Designing a minibinder against a bacterial SEC-C domain-containing protein

The target is a SEC-C domain-containing protein from bacteria: MEKEILLKEIENTNHLNELYQLWNEFKAYLENQPSLLELGQLFGFNYHLQEKFNQLSQLFIQEKKYQESIEFHQDFMNYFKDDKYLCPFYKNLALSYFYQDNDQGISYFQELLERYPYDYEIMDAYFSCLYKQNNLQELKNMIQKHLPLSIEYNIETENIIHHVIELFKAINEEELALQYAQIEKQQNDFGKKKPTKVIKVGRNDPCPCGSGKKYKKCCGK

The starting binder is: QVPRLDVKEIFRANPDQSRFHRQDFKDYIEELRAAGDYDYADEVEEEKEAAERAYMARRAAER

Backbone model:
Amino acid sequence: MEKEILLKEIENTNHLNELYQLWNEFKAYLENQPSLLELGQLFGFNYHLQEKFNQLSQLFIQEKKYQESIEFHQDFMNYFKDDKYLCPFYKNLALSYFYQDNDQGISYFQELLERYPYDYEIMDAYFSCLYKQNNLQELKNMIQKHLPLSIEYNIETENIIHHVIELFKAINEEELALQYAQIEKQQNDFGKKKPTKVIKVGRNDPCPCGSGKKYKKCCGK
Amino acid sequence: QVPRLDVKEIFRANPDQSRFHRQDFKDYIEELRAAGDYDYADEVEEEKEAAERAYMARRAAER
Repeated sequence: MEKEILLKEIENTNHLNELYQLWNEFKAYLENQPSLLELGQLFGFNYHLQEKFNQLSQLFIQEKKYQESIEFHQDFMNYFKDDKYLCPFYKNLALSYFYQDNDQGISYFQELLERYPYDYEIMDAYFSCLYKQNNLQELKNMIQKHLPLSIEYNIETENIIHHVIELFKAINEEELALQYAQIEKQQNDFGKKKPTKVIKVGRNDPCPCGSGKKYKKCCGK
Repeated sequence: QVPRLDVKEIFRANPDQSRFHRQDFKDYIEELRAAGDYDYADEVEEEKEAAERAYMARRAAER
């Protein structure tokens, strides 16, 4: 299939079997084990290839095809540099191991968090697995260890913080749930919050030349 | 030469703020700057920041 047509089909395909077939055609264009980060630069930022391949990765789990998932992830990882940008795929491989063999999955999650201690998606999936095992004391201990109350509330952490609040409620740890709930409130309301835009002239600030135009439409053009 | 993508349309059509999407357009901004297209790089950065703020506001309203 011609490369541009293949990229458009990947972009528009949302079903497991079709998207997996498109991956098997696409991998012929991968040379020298690029970083997953480089896909936008190599093939175009508008195709969202990283997200589409992560969607494929998730579809195996959603459809409970765990052995096929393991095989896909092992194949996929051979085409890319082993770096932190593969972490979403490491997470889904760990989930696939977990659903076949809980202890294997847990051990792999622990290994991943040794290597990538600040990957909040791996961390969140690990907590979900501990909860599913009913390993509630370990869940409580691991949340407090990996996601301490000093964590910043932002676009990267909001999902896991809210999930942790619900996990603490579900295990009858109401005081901890309230403490984690305060993280968002402290960062939204009490003084410090406005984005600080002032160390240099912002694009939307009045231009320092005195024209009255925004910087982006005057000296920043 | 780095092509000028229609980022307003791309961001409108893809309102989720996955880690991949955010990283892709951070890198696109850097490529535009490396190629000397500073004006469009700044426009993309503004659109990216606005999309991220809109996402966070939407998430807060859903909760």

Every structure and every effect on binding described here is computed, not measured.

What happens when the binder's glutamate 31 goes to serine and arginine 63 to glutamine? The modelled interaction stays about the same, so the starting design remains the parent sequence, the one each step builds on. In helix 2, Ser31 loses a hydrogen bond to target Gln41. At the binder's tail, Gln63 still holds target His162 but gives up the salt bridge to Glu158. A new hydrogen bond from binder Tyr55 to that glutamate may compensate.

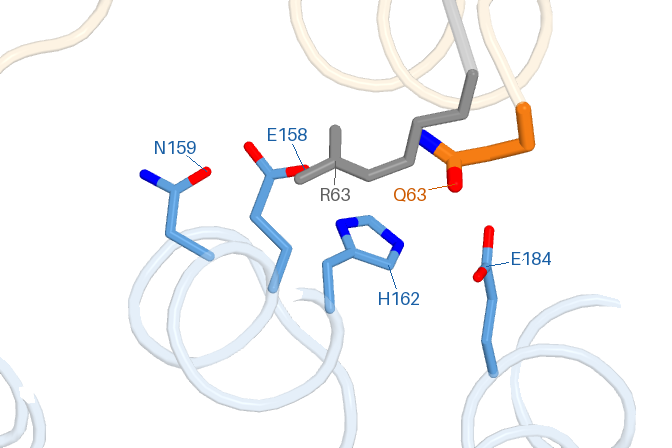
Arginine 63 to glutamine, with the old side chain gray, the new one orange, and target Glu158, Asn159, His162 and Glu184 blue. Throughout, dashed lines are the polar contacts of just the one model drawn; the text follows the consensus of the predictions, so the two can differ.

How about phenylalanine 20 to isoleucine, aspartate 27 to glutamate and arginine 63 to glutamine? This set is expected to hurt badly and is dropped. In the parent's helix 2, Phe20 lies against target Gln50, Glu51, Asn54 and Pro88, and Asp27 meets target Leu37. The variant cannot be placed reliably. Losing the broad ring is a plausible cause, though not an isolated one.

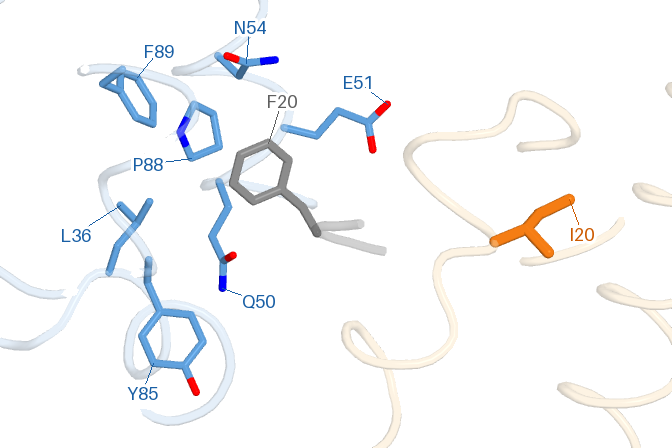
Phenylalanine 20 to isoleucine, laid onto the parent's pose, near target Gln50, Glu51, Asn54 and Pro88.

What comes of arginine 19 to asparagine, aspartate 27 to tyrosine and glutamate 46 to aspartate? By the model, this variant is less likely to bind, and the parent stays. Short, neutral Asn19 loses the arginine's salt bridges to target Asp119 and Glu121. The binder sits differently, with its Tyr27 against target Lys84 and Tyr85 and its Asp46 paired with target Lys214 and Lys216, but these gains apparently fall short.

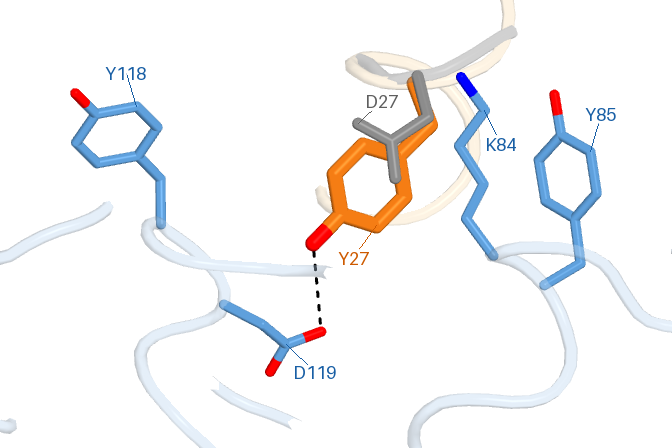
Aspartate 27 to tyrosine, with the old binder laid onto the new pose, near target Lys84, Tyr85 and Asp119.

What if aspartate 39 goes to tryptophan, arginine 59 to histidine and arginine 63 to histidine? The modelled interaction gets far weaker, and nothing is kept. Binder Asp39 had no lasting contact, but both arginines paired with target Glu158. Histidine, shorter and mostly uncharged, probably cannot do that job, although there is no dependable structure to confirm it.

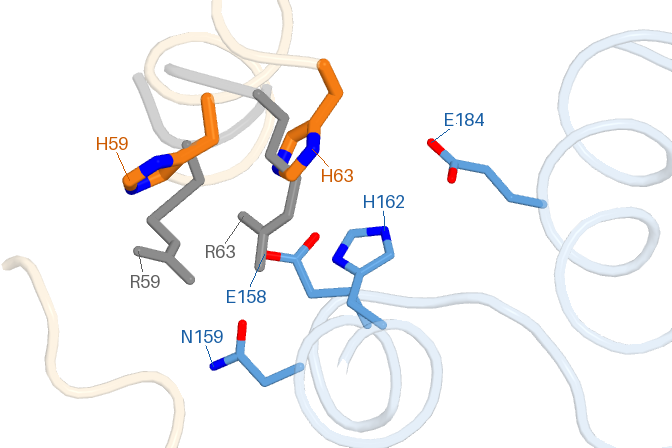
Arginines 59 and 63 to histidine, near target Glu158, Asn159, His162 and Glu184.

How does the binder fare with glutamine 23 to arginine and aspartate 42 to lysine? The pair is predicted to be very harmful and is discarded. Binder Gln23 rested on target Leu37, while Asp42 in helix 3 had no regular partner. Both swaps add positive charge, but with no trustworthy placement of the variant, the contacts leave the loss unexplained.

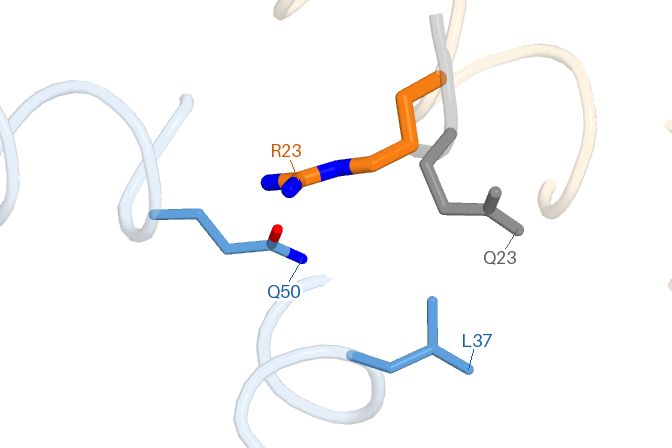
Glutamine 23 to arginine, laid onto the parent's pose, near target Leu37 and Gln50.

What does aspartate 24 to phenylalanine do alone? It is expected to help, and it enters the parent sequence. The aspartate, in helix 2, touched target Phe45 and hydrogen-bonded to Gln50. The ring instead spreads over target Leu36, Leu37, Gly40 and Phe45, a greasy patch that likely suits it better than a charge. The binder shifts, and its Gln23 and Asp27 move from target Leu37 to Lys84.

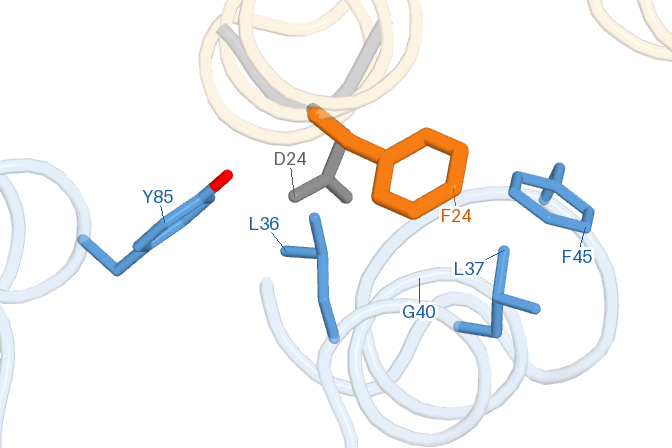
Aspartate 24 to phenylalanine, with the old binder laid onto the new pose, near target Leu36, Leu37, Gly40 and Phe45.

And tyrosine 28 to methionine? The swap is predicted to be harmless but brings no gain, so it is not kept. Binder Tyr28 only grazed target Leu36, and methionine finds no steady partner. Although the pose shifts, this helix 2 position seems to contribute little.

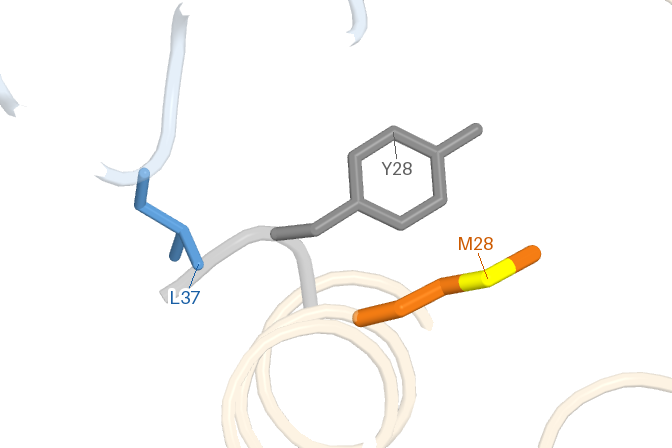
Tyrosine 28 to methionine, near target Leu37.

What follows from isoleucine 10 to leucine? Predicted binding is essentially unchanged, and the parent stands. Either side chain reaches from helix 1 to target Phe45, as seems reasonable for hydrophobic residues of equal size.

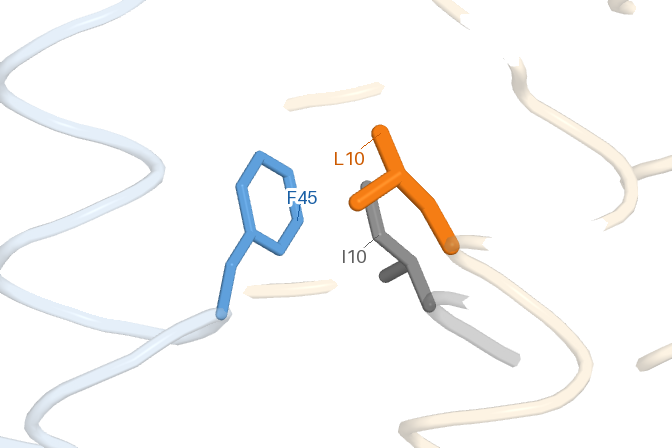
Isoleucine 10 to leucine, near target Phe45.

What about proline 3 to isoleucine, asparagine 14 to phenylalanine and phenylalanine 24 to arginine? Together they are expected to hurt, and are left behind. In the binder's loops, Ile3 makes no stable contact, and Phe14 leans on target Phe45 and His48 without the former hydrogen bond to His48. Binder Arg24 retains only Leu37 of the target's greasy patch, which suggests again that charge fits poorly there.

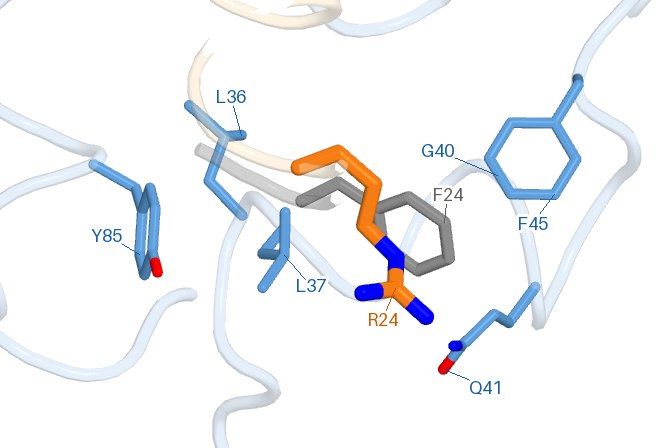
Phenylalanine 24 to arginine, near target Leu36, Leu37, Gly40 and Phe45.

Where do phenylalanine 24 to leucine and alanine 60 to arginine lead? The modelled interaction gets weaker, so the parent is retained. Binder Leu24 reaches target Leu36 and Phe45 but not Leu37 or Gly40. Position 60 in helix 3 has no steady contact either way, making the smaller side chain at 24 the likelier cause.

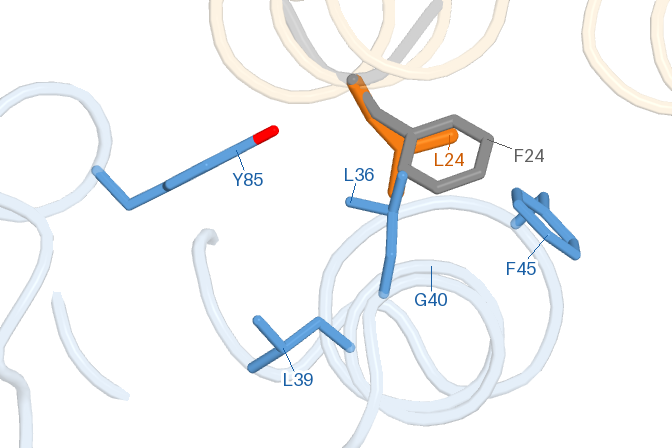
Phenylalanine 24 to leucine, with the old binder laid onto the new pose, near target Leu36, Gly40 and Phe45.

What is the effect of phenylalanine 20 to methionine, methionine 56 to lysine and arginine 63 to leucine? Binding becomes far less likely, by the model, and the swaps are dropped. In the parent, Phe20 meets target Leu39, Phe43, Gln50 and Tyr85, Met56 covers the target loop around Ile155, and Arg63 pairs with target Glu158. All these sites change at once and no reliable arrangement emerges, so the blame cannot be divided.

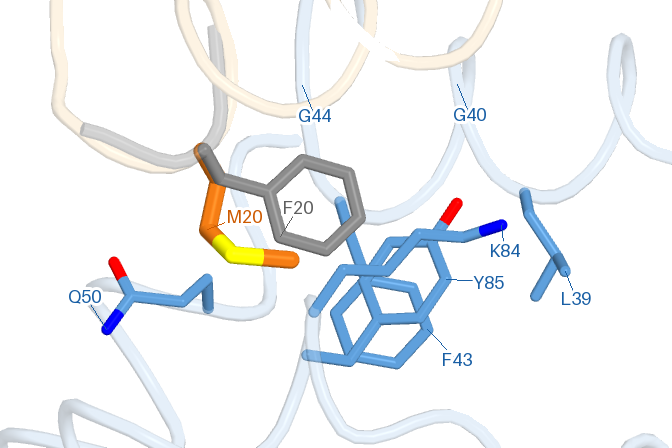
Phenylalanine 20 to methionine, near target Leu39, Phe43, Gln50 and Tyr85.

What if phenylalanine 20 goes to aspartate and arginine 22 to leucine? This step is predicted to be very harmful, and the parent stays. Binder Asp20 merely brushes target Asn54, forfeiting the ring's packing, and Leu22 loses the salt bridge to target Glu156. The binder shifts and its Lys26 picks up Glu156, which appears to be too little recompense.

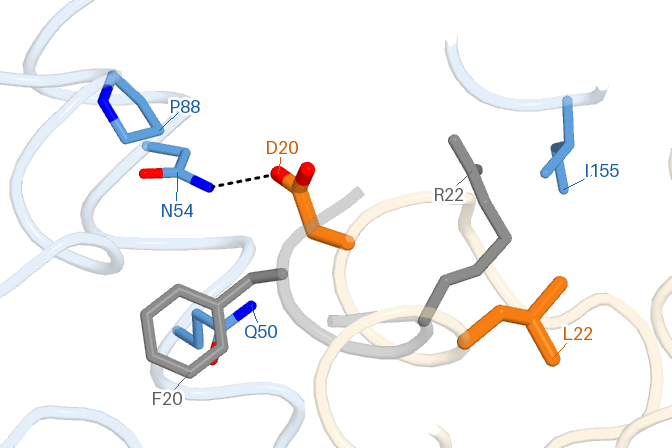
Phenylalanine 20 to aspartate and arginine 22 to leucine, with the old binder laid onto the new pose, near target Gln50, Asn54, Pro88 and Ile155.

How do tyrosine 28 to phenylalanine, glutamate 52 to isoleucine and alanine 61 to arginine play out? The model finds binding about as likely as before, and none is adopted. In helix 3, Ile52 rests on target Ile155 as the glutamate already did. Binder Phe28 and Arg61 form no lasting contacts.

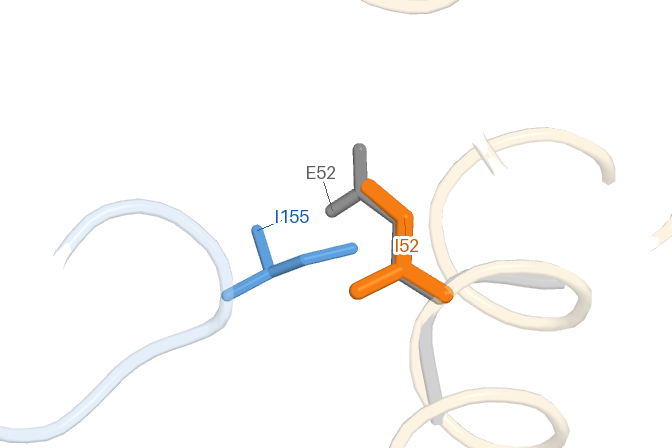
Glutamate 52 to isoleucine, with the old binder laid onto the new pose, near target Ile155.

What results from histidine 21 to isoleucine and tyrosine 38 to aspartate? The modelled interaction gets stronger, and both swaps join the parent sequence. Their own contacts explain little: neither old residue engaged the target, Asp38 does not either, and Ile21 only skims target Phe45 and Glu51. The gain may come from a shift that brings binder Leu5 onto target Phe45, binder Phe20 onto target Leu36, and the backbone of binder Ala13 into a hydrogen bond with target His48.

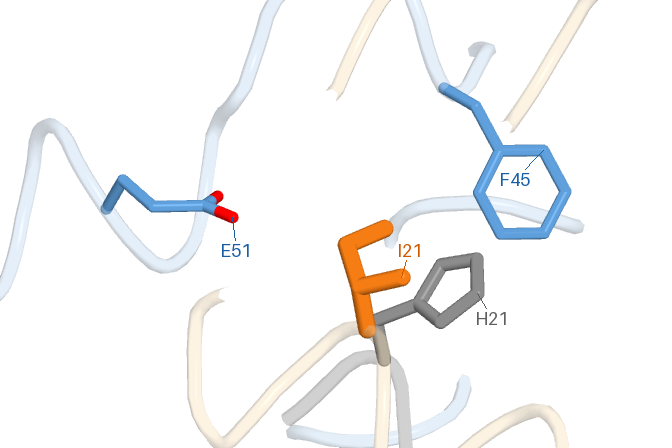
Histidine 21 to isoleucine, near target Phe45 and Glu51.

How about proline 3 to glutamate, glutamine 17 to leucine and lysine 26 to arginine? The set is predicted to be helpful and is carried forward. From the binder loop before helix 2, Leu17 settles against target Ile155, which glutamine hardly reached. Binder Arg26 adds a salt bridge to target Glu156, while Glu3 has no regular partner. The hydrophobic contact, the charge pair or both could be responsible.

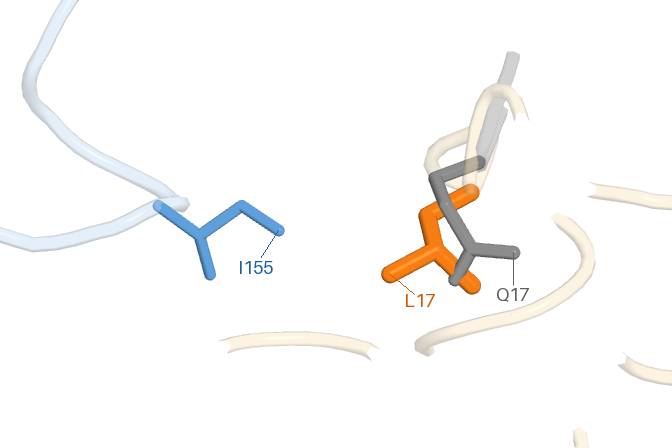
Glutamine 17 to leucine, near target Ile155.

What happens with leucine 17 to methionine, phenylalanine 20 to isoleucine and aspartate 39 to glutamate? They are expected to hurt greatly, and the parent is kept. Binder Met17 nearly lets go of target Ile155, and Glu39 loses the aspartate's salt bridge to target Lys216. Binder Ile20 meets target Phe43 and Tyr85, whereas the ring spanned Leu36, Gln50, Glu51, Asn54, Pro88 and Phe89. That narrower coverage probably contributes.

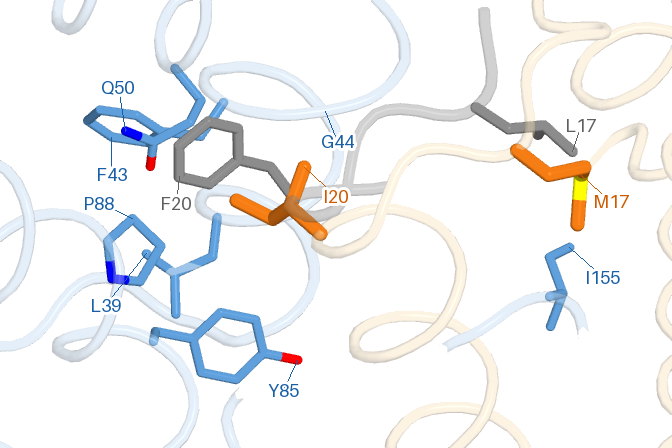
Phenylalanine 20 to isoleucine and leucine 17 to methionine, near target Phe43, Tyr85, Pro88 and Ile155.

What do asparagine 14 to aspartate and aspartate 38 to serine bring? The design is less likely to bind, by the model, and neither swap is taken. Binder Asn14 hydrogen-bonded to target His48 and the backbone of Phe45. Aspartate lacks the amide's donor group and puts a negative charge near target Glu51, a likely source of repulsion. Binder Ser38 loses only a faint touch on target Lys216.

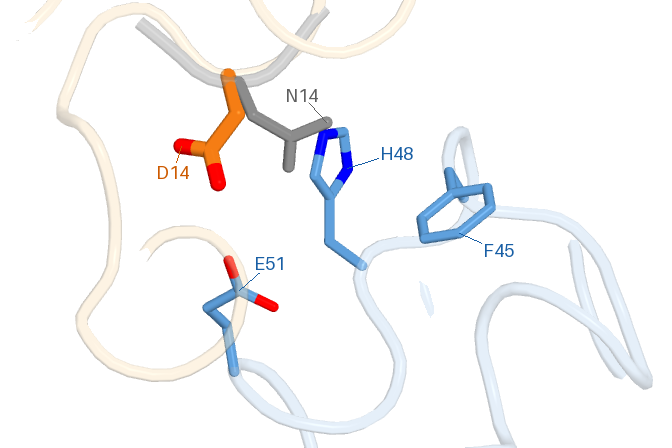
Asparagine 14 to aspartate, near target Phe45, His48 and Glu51.

The best design overall is far more likely to bind than the start, by the model. It carries aspartate 24 to phenylalanine, histidine 21 to isoleucine, tyrosine 38 to aspartate, proline 3 to glutamate, glutamine 17 to leucine and lysine 26 to arginine.

Its sequence is: QVERLDVKEIFRANPDLSRFIRQFFRDYIEELRAAGDDDYADEVEEEKEAAERAYMARRAAER

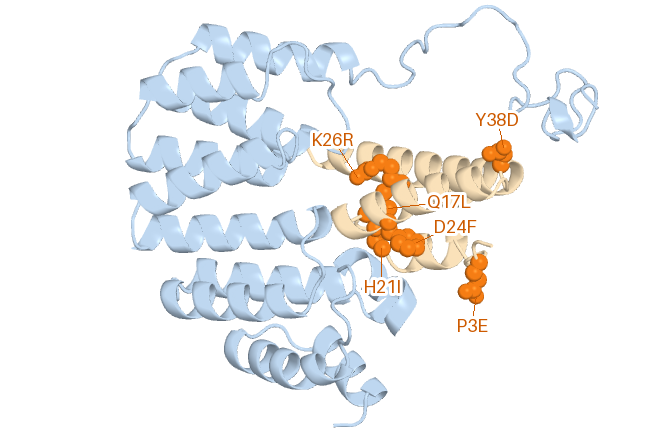
The final complex, with the target pale blue, the binder pale orange and the side chains that differ from the start as orange spheres.

What does this target want from a binder? The predictions favor phenylalanine at binder positions 20 and 24, on a helix lying across target Leu36, Leu37, Phe45 and Pro88. Only the benefit of Phe24 is isolated by a single swap, but every variant lacking Phe20 fares far worse. Binder Leu5, Ile10 and Ile21 add hydrophobic cover on target Phe45, as binder Leu17, Tyr55 and Met56 do on target Ile155.

Around these patches, the predictions favor arginines facing the target's acids: binder 19 toward Asp119 and Glu121, 22 and 26 toward Glu156, and 59 and 63 toward Glu158, though glutamine is tolerated at 63. They also favor a neutral hydrogen-bonding amide at binder 14, and the best design sets its Asp39 and Asp42 against target Lys216. Binder positions 28, 31 and 52 appear forgiving. The changes to avoid, as far as combined swaps can show, are removing either key ring, placing a charge at 20 or 24, putting an acid at 14, and trading the salt-bridging arginines for shorter, neutral side chains.